The starting design was an antibody Fv modelled against a DUF4377 domain-containing protein from Haliscomenobacter. Its CDR-L2 lay across the target's strands, while CDR-H3 and neighbouring residues met the adjoining loops. All structures and binding effects described here were computed, and none was measured.

Target: MRNSTILLMALFLLLGCQKEVKTLEEGVFIRIENTSKYTYQDIKVSITEEKFYEPLAPGTSSAYQRFSKAFRYAYIELKINNKRYGLQPIDYVGEEELKDGKYTYQLNVEDTSSLSRQLNLTFKKD

Starting design: VH: QVQLVQSGAEVKKPGASVKVSCKAFGYTFTDDYVHWVRQAPGQGLEWVGWIYTDSGKTNYAQKFQGRVTMTRDTSISTAYMELSRLRSDDTAVYYCARFGYDNPNRNYESYWGQGTMVTVSS VL: DIQMTQSPSSVSASVGDRVTIACRASQSFRSPLDWYQQRPGKAPQLLIYARFLLASGVPSRFSGSGSGTDFTLTINSLQPEDFATYYCQQLHNGVLTFGGGTKLEIK

This is the structural model for those sequences.
């Protein structure tokens, strides 16, 4: 019982400083932004772990999801009209790990009539 | 145009060392992985290792650990692979290669050197 | 290290045939799988990256699929220039591994 009280007080102290410490939460928070004219479905982002994002209408952004580490690039798959699109990441061993904070992977597809199924990624710090 | 140009063929005796060079053209050498891949006559591709040209960090296939050293000289955009204590089964074509994007938002590409034949014979 | 097993080791087929080449990983991995084509006497060339994405200039008769541990390369309507050896390749935890190769011979 006493351990539960200490835990609750620690949580309240953290919440009480939310304005000042919101950007100090541990981890890297990544959201997806759909900058295309197409709806994205089955969005999967793989770094050290796999995470799935909700379907995204054109011009919308997902909620943030927390990663323990991430990079400017990731392996990303999604579907447009049941066809799979993807992005090959750069090797992470030499890439600089992102600092704690919030970031956006902006994903674009210019034209689905192209033979290319490459996603175009623009990386953004929020 | 991205291009990788390797040093010429080498003939070596068992127990010797060989150092193969790979000069890069047409991209910024200091933010890239240079891989070394070998192919014995009539055989498949075998990864030897990579070097990250910015930091000089390396990673070698376990089979070559202790016999291979990869280096680079950023002032002349050149990567090197040195293989020591050569054996006859080290006879192979040695390729340098890079994999990556030429420009953000472009397709992923591979570029290979022309290969360097290393013959190890008594 | 992840080992990649290709099958068959060789295949003989006619122009116009559909050919499927398999690549199996010793364990599941999260990194993408690539395919390379090597014509006799030439350096390898990237054919497919990220399991299913065609490299620049690769004809649409080539396709890649699979997940987990099982991956395939398919050539629809085989052409004479497709006579080559094909390798799968993966990168996991900084270690590259090639499959043993599949030699495609034209009947």
């Amino acid at each position: 019982m006493r351990n539960s009280t200490i835990l609750l007080m620690a949580l309240f102290l953290l919440l009480g400083c939310q304005k000042e410490v919101k950007t100090l939460e541990e981890g890297v928070f990544i959201r997806i932004e759909n900058t295309s004219k197409y709806t994205y479905q089955d969005i999967k982002v793989s770094i050290t772990e796999e995470k799935f994002y909700e379907p995204l209408a054109p011009g919308t952004s997902s909620a943030y999801q927390r990663f323990s580490k991430a990079f400017r690039y990731a392996y990303i798959e999604l579907k447009i009209n049941n066809k799979r699109y993807g992005l090959q990441p750069i090797d992470y061993v030499g890439e600089e790990e992102l600092k704690d904070g919030k970031y956006t992977y902006q994903l674009n597809v210019e034209d689905t009539s192209s033979l290319s199924r490459q996603l175009n990624l623009t990386f953004k710090k929020d | 145009q991205v291009q990788l140009v390797q040093s010429g063929a080498e003939v070596k005796k068992p127990g010797a060392s060989v150092k193969v060079s790979c000069k890069a053209f047409g991209y910024t050498f200091t933010d890239d992985y240079v891989h070394w891949v070998r192919q014995a006559p009539g055989q498949g591709l075998e990864w030897v290792g990579w070097i990250y040209t910015d930091s000089g960090k390396t990673n070698y296939a376990q089979k070559f650990q202790g016999r291979v050293t990869m280096t680079r000289d950023t002032s002349i955009s050149t990567a090197y692979m040195e293989l020591s204590r050569l054996r006859s089964d080290d006879t192979a074509v040695y390729y340098c290669a890079r994999f990556g994007y030429d420009n953000p938002n472009r397709n992923y590409e591979s570029y290979w050197g022309q290969g360097t034949m290393v013959t190890v014979s008594s | 290290d992840i080992q990649m097993t290709q099958s068959p080791s060789s295949v003989s087929a006619s122009v116009g045939d559909r050919v499927t080449i398999a690549c199996r990983a010793s364990q599941s991995f999260r990194s993408p799988l690539d395919w390379y084509q090597q014509r006799p006497g030439k350096a390898p060339q990237l054919l497919i990256y990220a399991r299913f994405l065609l490299a620049s200039g690769v004809p649409s008769r080539f396709s890649g699929s699979g997940s987990g541990t099982d991956f395939t390369l398919t050539i629809n309507s085989l052409q004479p220039e497709d006579f080559a050896t094909y390798y799968c390749q993966q990168l996991h935890n900084g270690v590259l591994t090639f499959g043993g190769g599949t030699k495609l011979e034209i009947k």

Binder residues carry H: (heavy) or L: (light) and are numbered sequentially along each chain; target residues have no prefix. Q88 was surrounded by H:Y101, H:Y108, L:P32, L:D34, L:Y49 and L:A50. Nearby, L:Y49 hydrogen-bonded to Q118, and H:W50 and H:K57 rested against V93. This design was the first reference.

## Variant 1: L:L53Y

L:L53, which lay against G86 and R117 from CDR-L2, was changed to tyrosine. The variant was a far poorer predicted binder. It could not be placed reliably on the target, perhaps because the ring was too large for the space beside G86.

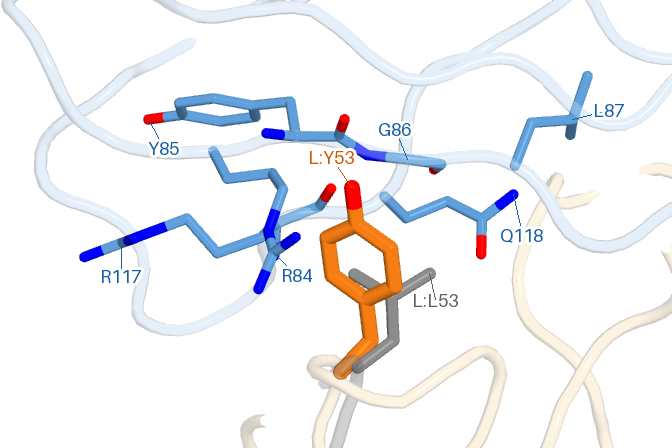
L:L53Y overlaid on the reference pose near G86 and R117, with the old side chain gray, the new one orange and target residues blue. These views use one predicted model apiece and draw its polar contacts as dashes; a bond that most other predictions lack is treated as absent in the text.

## Variant 2: L:L53A

The same leucine was shortened to alanine, and the edit was predicted to be very harmful. No dependable binding geometry emerged. Since a larger and a smaller residue both fared badly, leucine probably supplied about the right volume against G86 and R117.

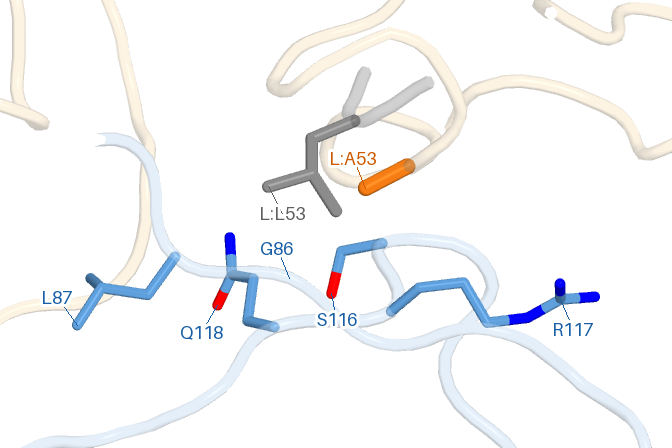
L:L53A beside G86, R117 and Q118.

## Variant 3: H:Y52N

Asparagine replaced H:Y52, a CDR-H2 residue with no consistent target contact. This gave a poorer predicted binder, whose placement was uncertain. The contacts did not explain the loss, although the ring may have supported its own loop.

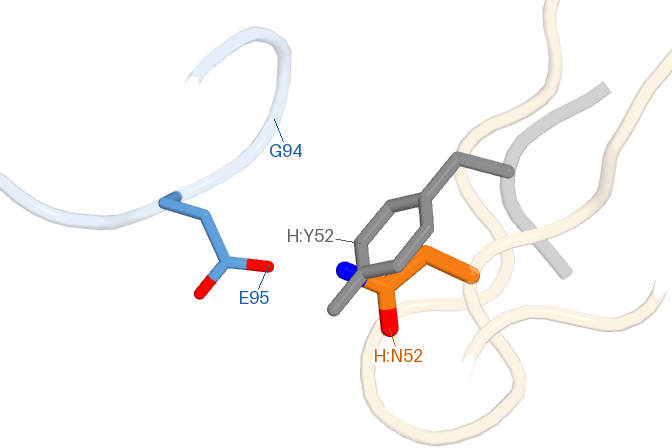
H:Y52N near G94 and E95.

## Variant 4: L:D34Y

In CDR-L1, L:D34 hydrogen-bonded to Q88. Changing it to tyrosine was predicted to be harmful, and the modelled complex became unreliable. The bulky ring probably sacrificed that bond and crowded the residues around Q88.

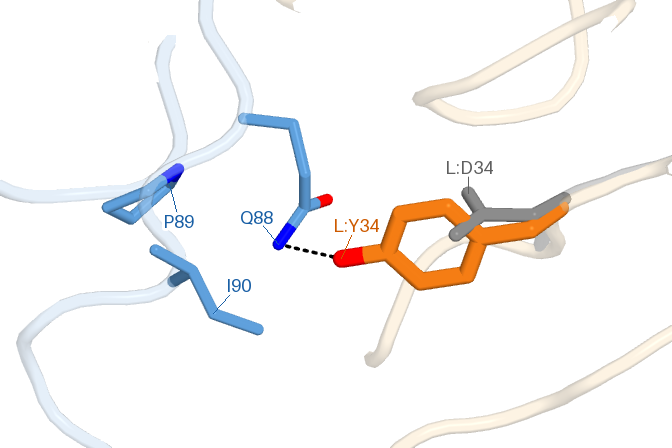
L:D34Y with Q88, P89 and I90.

## Variant 5: H:D32P

H:D32, in CDR-H1 and without a lasting target contact, became proline. The edit was predicted to be harmless but offered no advantage, and it was not kept. Proline also stayed clear of the target, while elsewhere L:R51 gained a hydrogen bond to Y75.

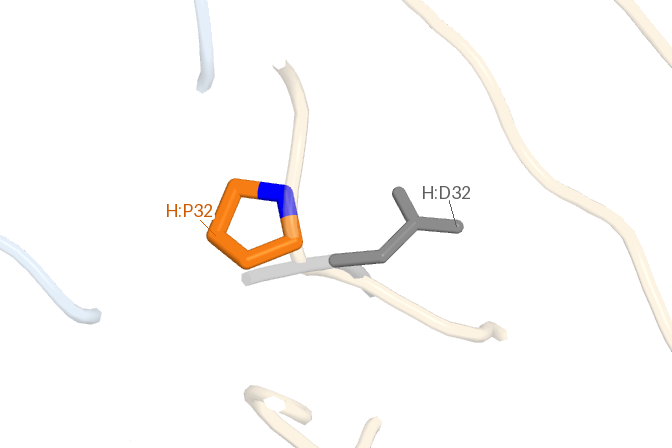
H:D32P, with no target residue close enough to draw.

## Variant 6: L:L53T

Threonine took the place of the leucine touching G86 and R117. The result was a much poorer predicted binder with no well-defined position on the target. Short, polar and branched near the backbone, threonine presumably could not reproduce leucine's nonpolar reach.

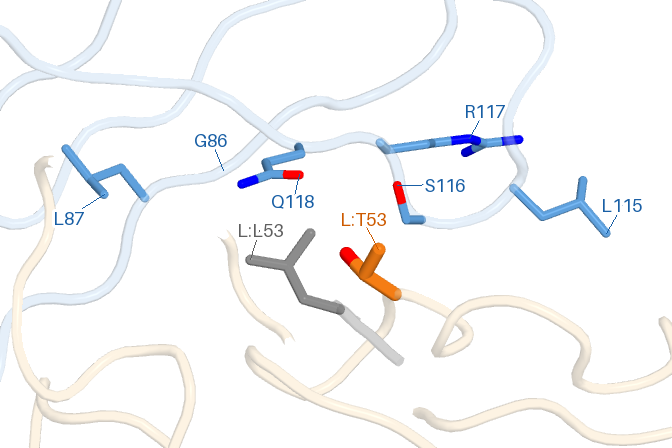
L:L53T near G86, S116 and R117.

## Variant 7: L:L91N

L:L91 of CDR-L3, which touched D91, was exchanged for asparagine. Predicted binding was essentially unchanged, and the reference retained leucine. Asparagine leaned against Y92 instead, suggesting that this site could accommodate a polar residue of similar size.

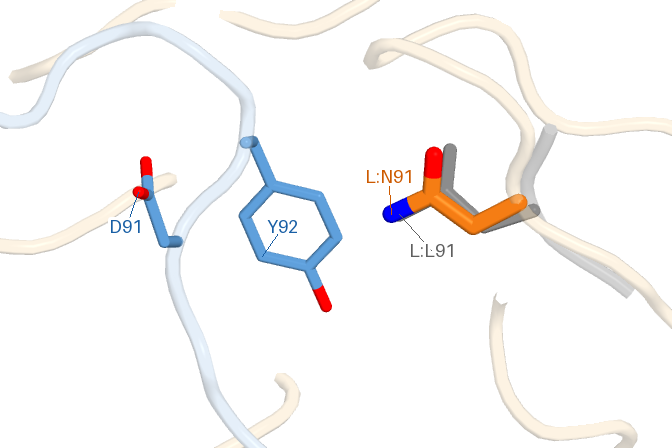
L:L91N beside D91 and Y92.

## Variant 8: L:F52Y

This edit added a hydroxyl to L:F52, the CDR-L2 ring lying against E77, R84 and Y85. It was predicted to be strongly harmful. No trustworthy complex was obtained, possibly because the hydroxyl found neither room nor a hydrogen-bond partner against these strands.

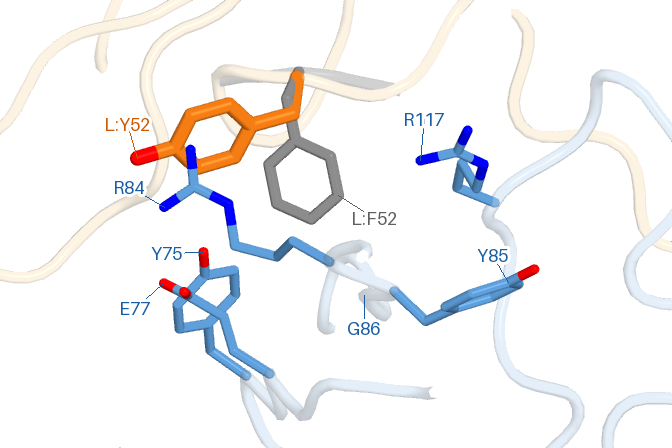
L:F52Y overlaid on the reference pose, with E77, R84 and Y85.

## Variant 9: L:G94L

L:G94 in CDR-L3 only grazed V93. With leucine there, the Fv was a poorer predicted binder, and its orientation was unresolved. The side chain may have crowded the target loop, or CDR-L3 may have needed a backbone shape that favors glycine.

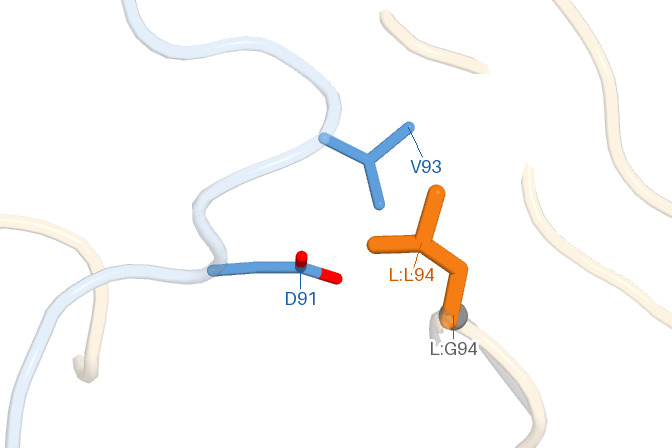
L:G94L overlaid on the reference pose, near D91 and V93.

## Variant 10: H:Y52F

Phenylalanine replaced H:Y52, which had no regular partner on the target. The edit was predicted to be neutral and was not carried forward. The new ring likewise made no persistent contact, though H:D31 gained a salt bridge to R72 and approached the like-charged E95. Comparison with H:Y52N suggested that the ring mattered more than its hydroxyl.

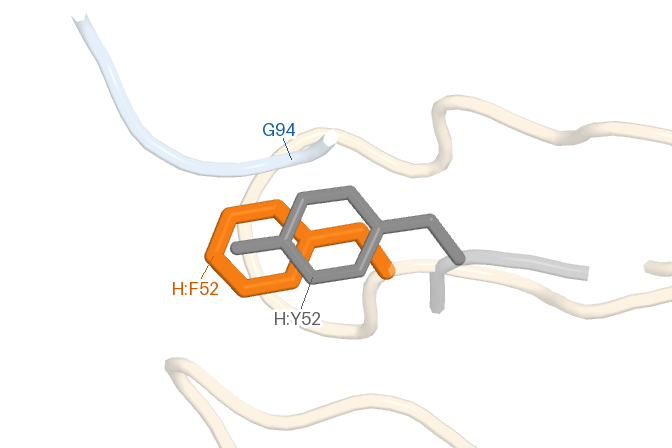
H:Y52F near G94.

## Variant 11: H:N107Q

H:N107 in CDR-H3, which brushed S116 and Q118, was lengthened to glutamine. The variant was a better predicted binder and became the reference. Glutamine touched Q118 only lightly, and elsewhere L:L96 came to rest on Y92. A small shift in seating may have contributed, but the local contacts did not explain the gain.

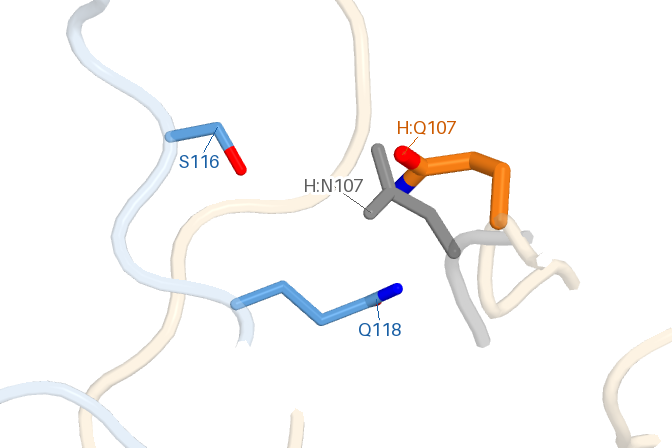
H:N107Q beside S116 and Q118.

## Variant 12: L:G94I

Isoleucine was introduced at L:G94, which skimmed Y92 and V93 in the new reference. The edit was predicted to be very harmful and was dropped. No reliable arrangement was found. As with leucine, crowding or backbone strain was plausible, perhaps aggravated by branching closer to the main chain.

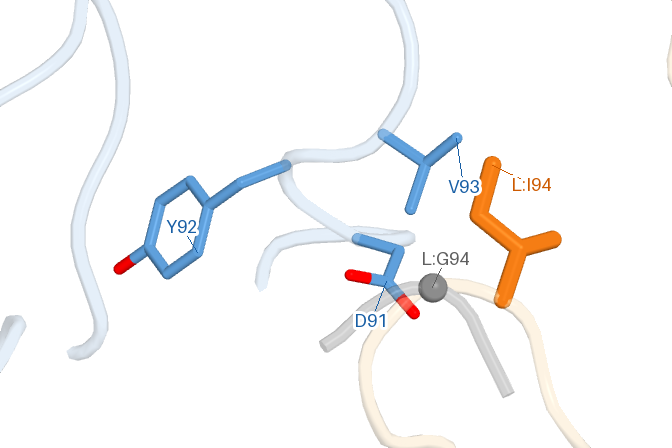
L:G94I with D91, Y92 and V93.

## Variant 13: L:R51I

L:R51 in CDR-L2 formed a salt bridge with E77 but also lay near the positive charges of K44 and R84. Replacing it with isoleucine was predicted to be helpful, and the edit joined H:N107Q in the reference. Isoleucine sat against Y75. Nonpolar contact and relief of repulsion apparently outweighed the loss of the salt bridge, the L:A50 backbone hydrogen bond to Q88 and the L:L96 contact with Y92.

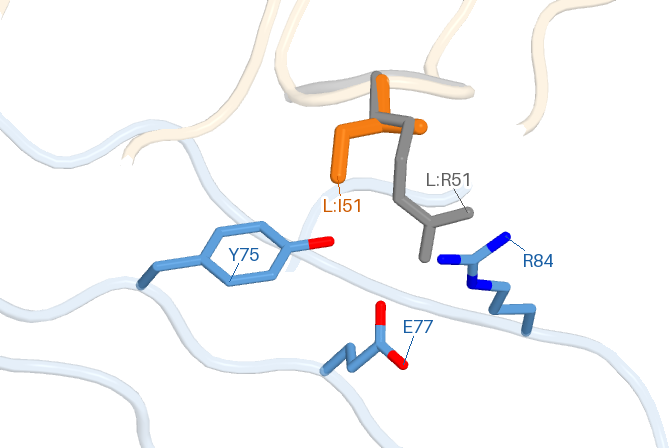
L:R51I among Y75, E77 and R84.

## Variant 14: H:E109G

H:E109, a CDR-H3 residue with no sustained target contact, was reduced to glycine. A better predicted binder resulted, and it became the reference. Glycine did not engage the target either, but H:Q107 now hydrogen-bonded to Q118. Removing the charge or freeing the backbone may have let the loop settle more favorably.

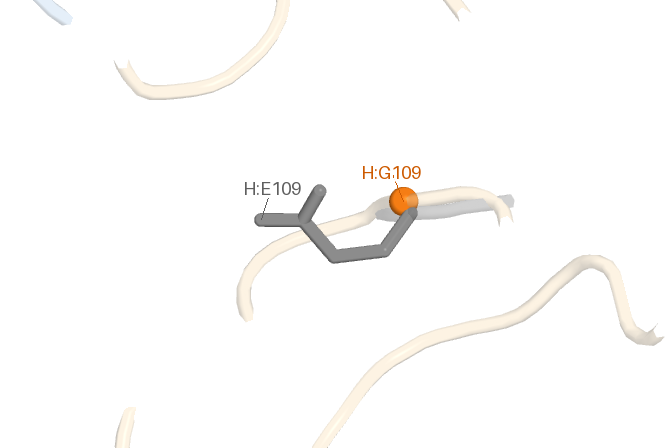
H:E109G, with no target residue within drawing range.

## The final design

The best design combined H:N107Q, L:R51I and H:E109G. It was a far better predicted binder than the start, and its interface was modelled with confidence.

Final design: VH: QVQLVQSGAEVKKPGASVKVSCKAFGYTFTDDYVHWVRQAPGQGLEWVGWIYTDSGKTNYAQKFQGRVTMTRDTSISTAYMELSRLRSDDTAVYYCARFGYDNPNRQYGSYWGQGTMVTVSS VL: DIQMTQSPSSVSASVGDRVTIACRASQSFRSPLDWYQQRPGKAPQLLIYAIFLLASGVPSRFSGSGSGTDFTLTINSLQPEDFATYYCQQLHNGVLTFGGGTKLEIK

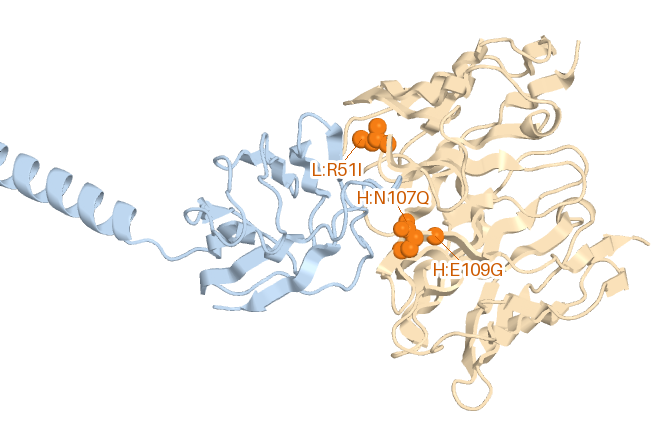
The final complex, with the target pale blue, the binder pale orange and side chains that differ from the start as orange spheres.

The predictions favored a binder that enclosed Q88 and Q118 with aromatic rings and hydrogen-bond partners. H:Y101 bonded to the backbone of Q88, which L:D34 also engaged, while L:Y49, H:Q107 and the backbones of H:R106 and H:Y108 bonded to Q118. H:Y33, H:H35, H:W50 and L:L91 gathered around Y92, and L:R30 paired with E50, although most of these positions were never varied.

Across the strands, the predictions favored closely fitting nonpolar side chains: L:I51 against Y75, L:F52 against E77, R84 and Y85, and L:L53 against G86 and the neighbouring R117. They also favored an aromatic ring at H:52, glutamine at H:107, and glycine at L:94 and H:109. They argued against a positive charge near K44 and R84, a hydroxyl on L:F52, smaller or larger replacements for L:L53, tyrosine at L:34, and bulky side chains at L:94.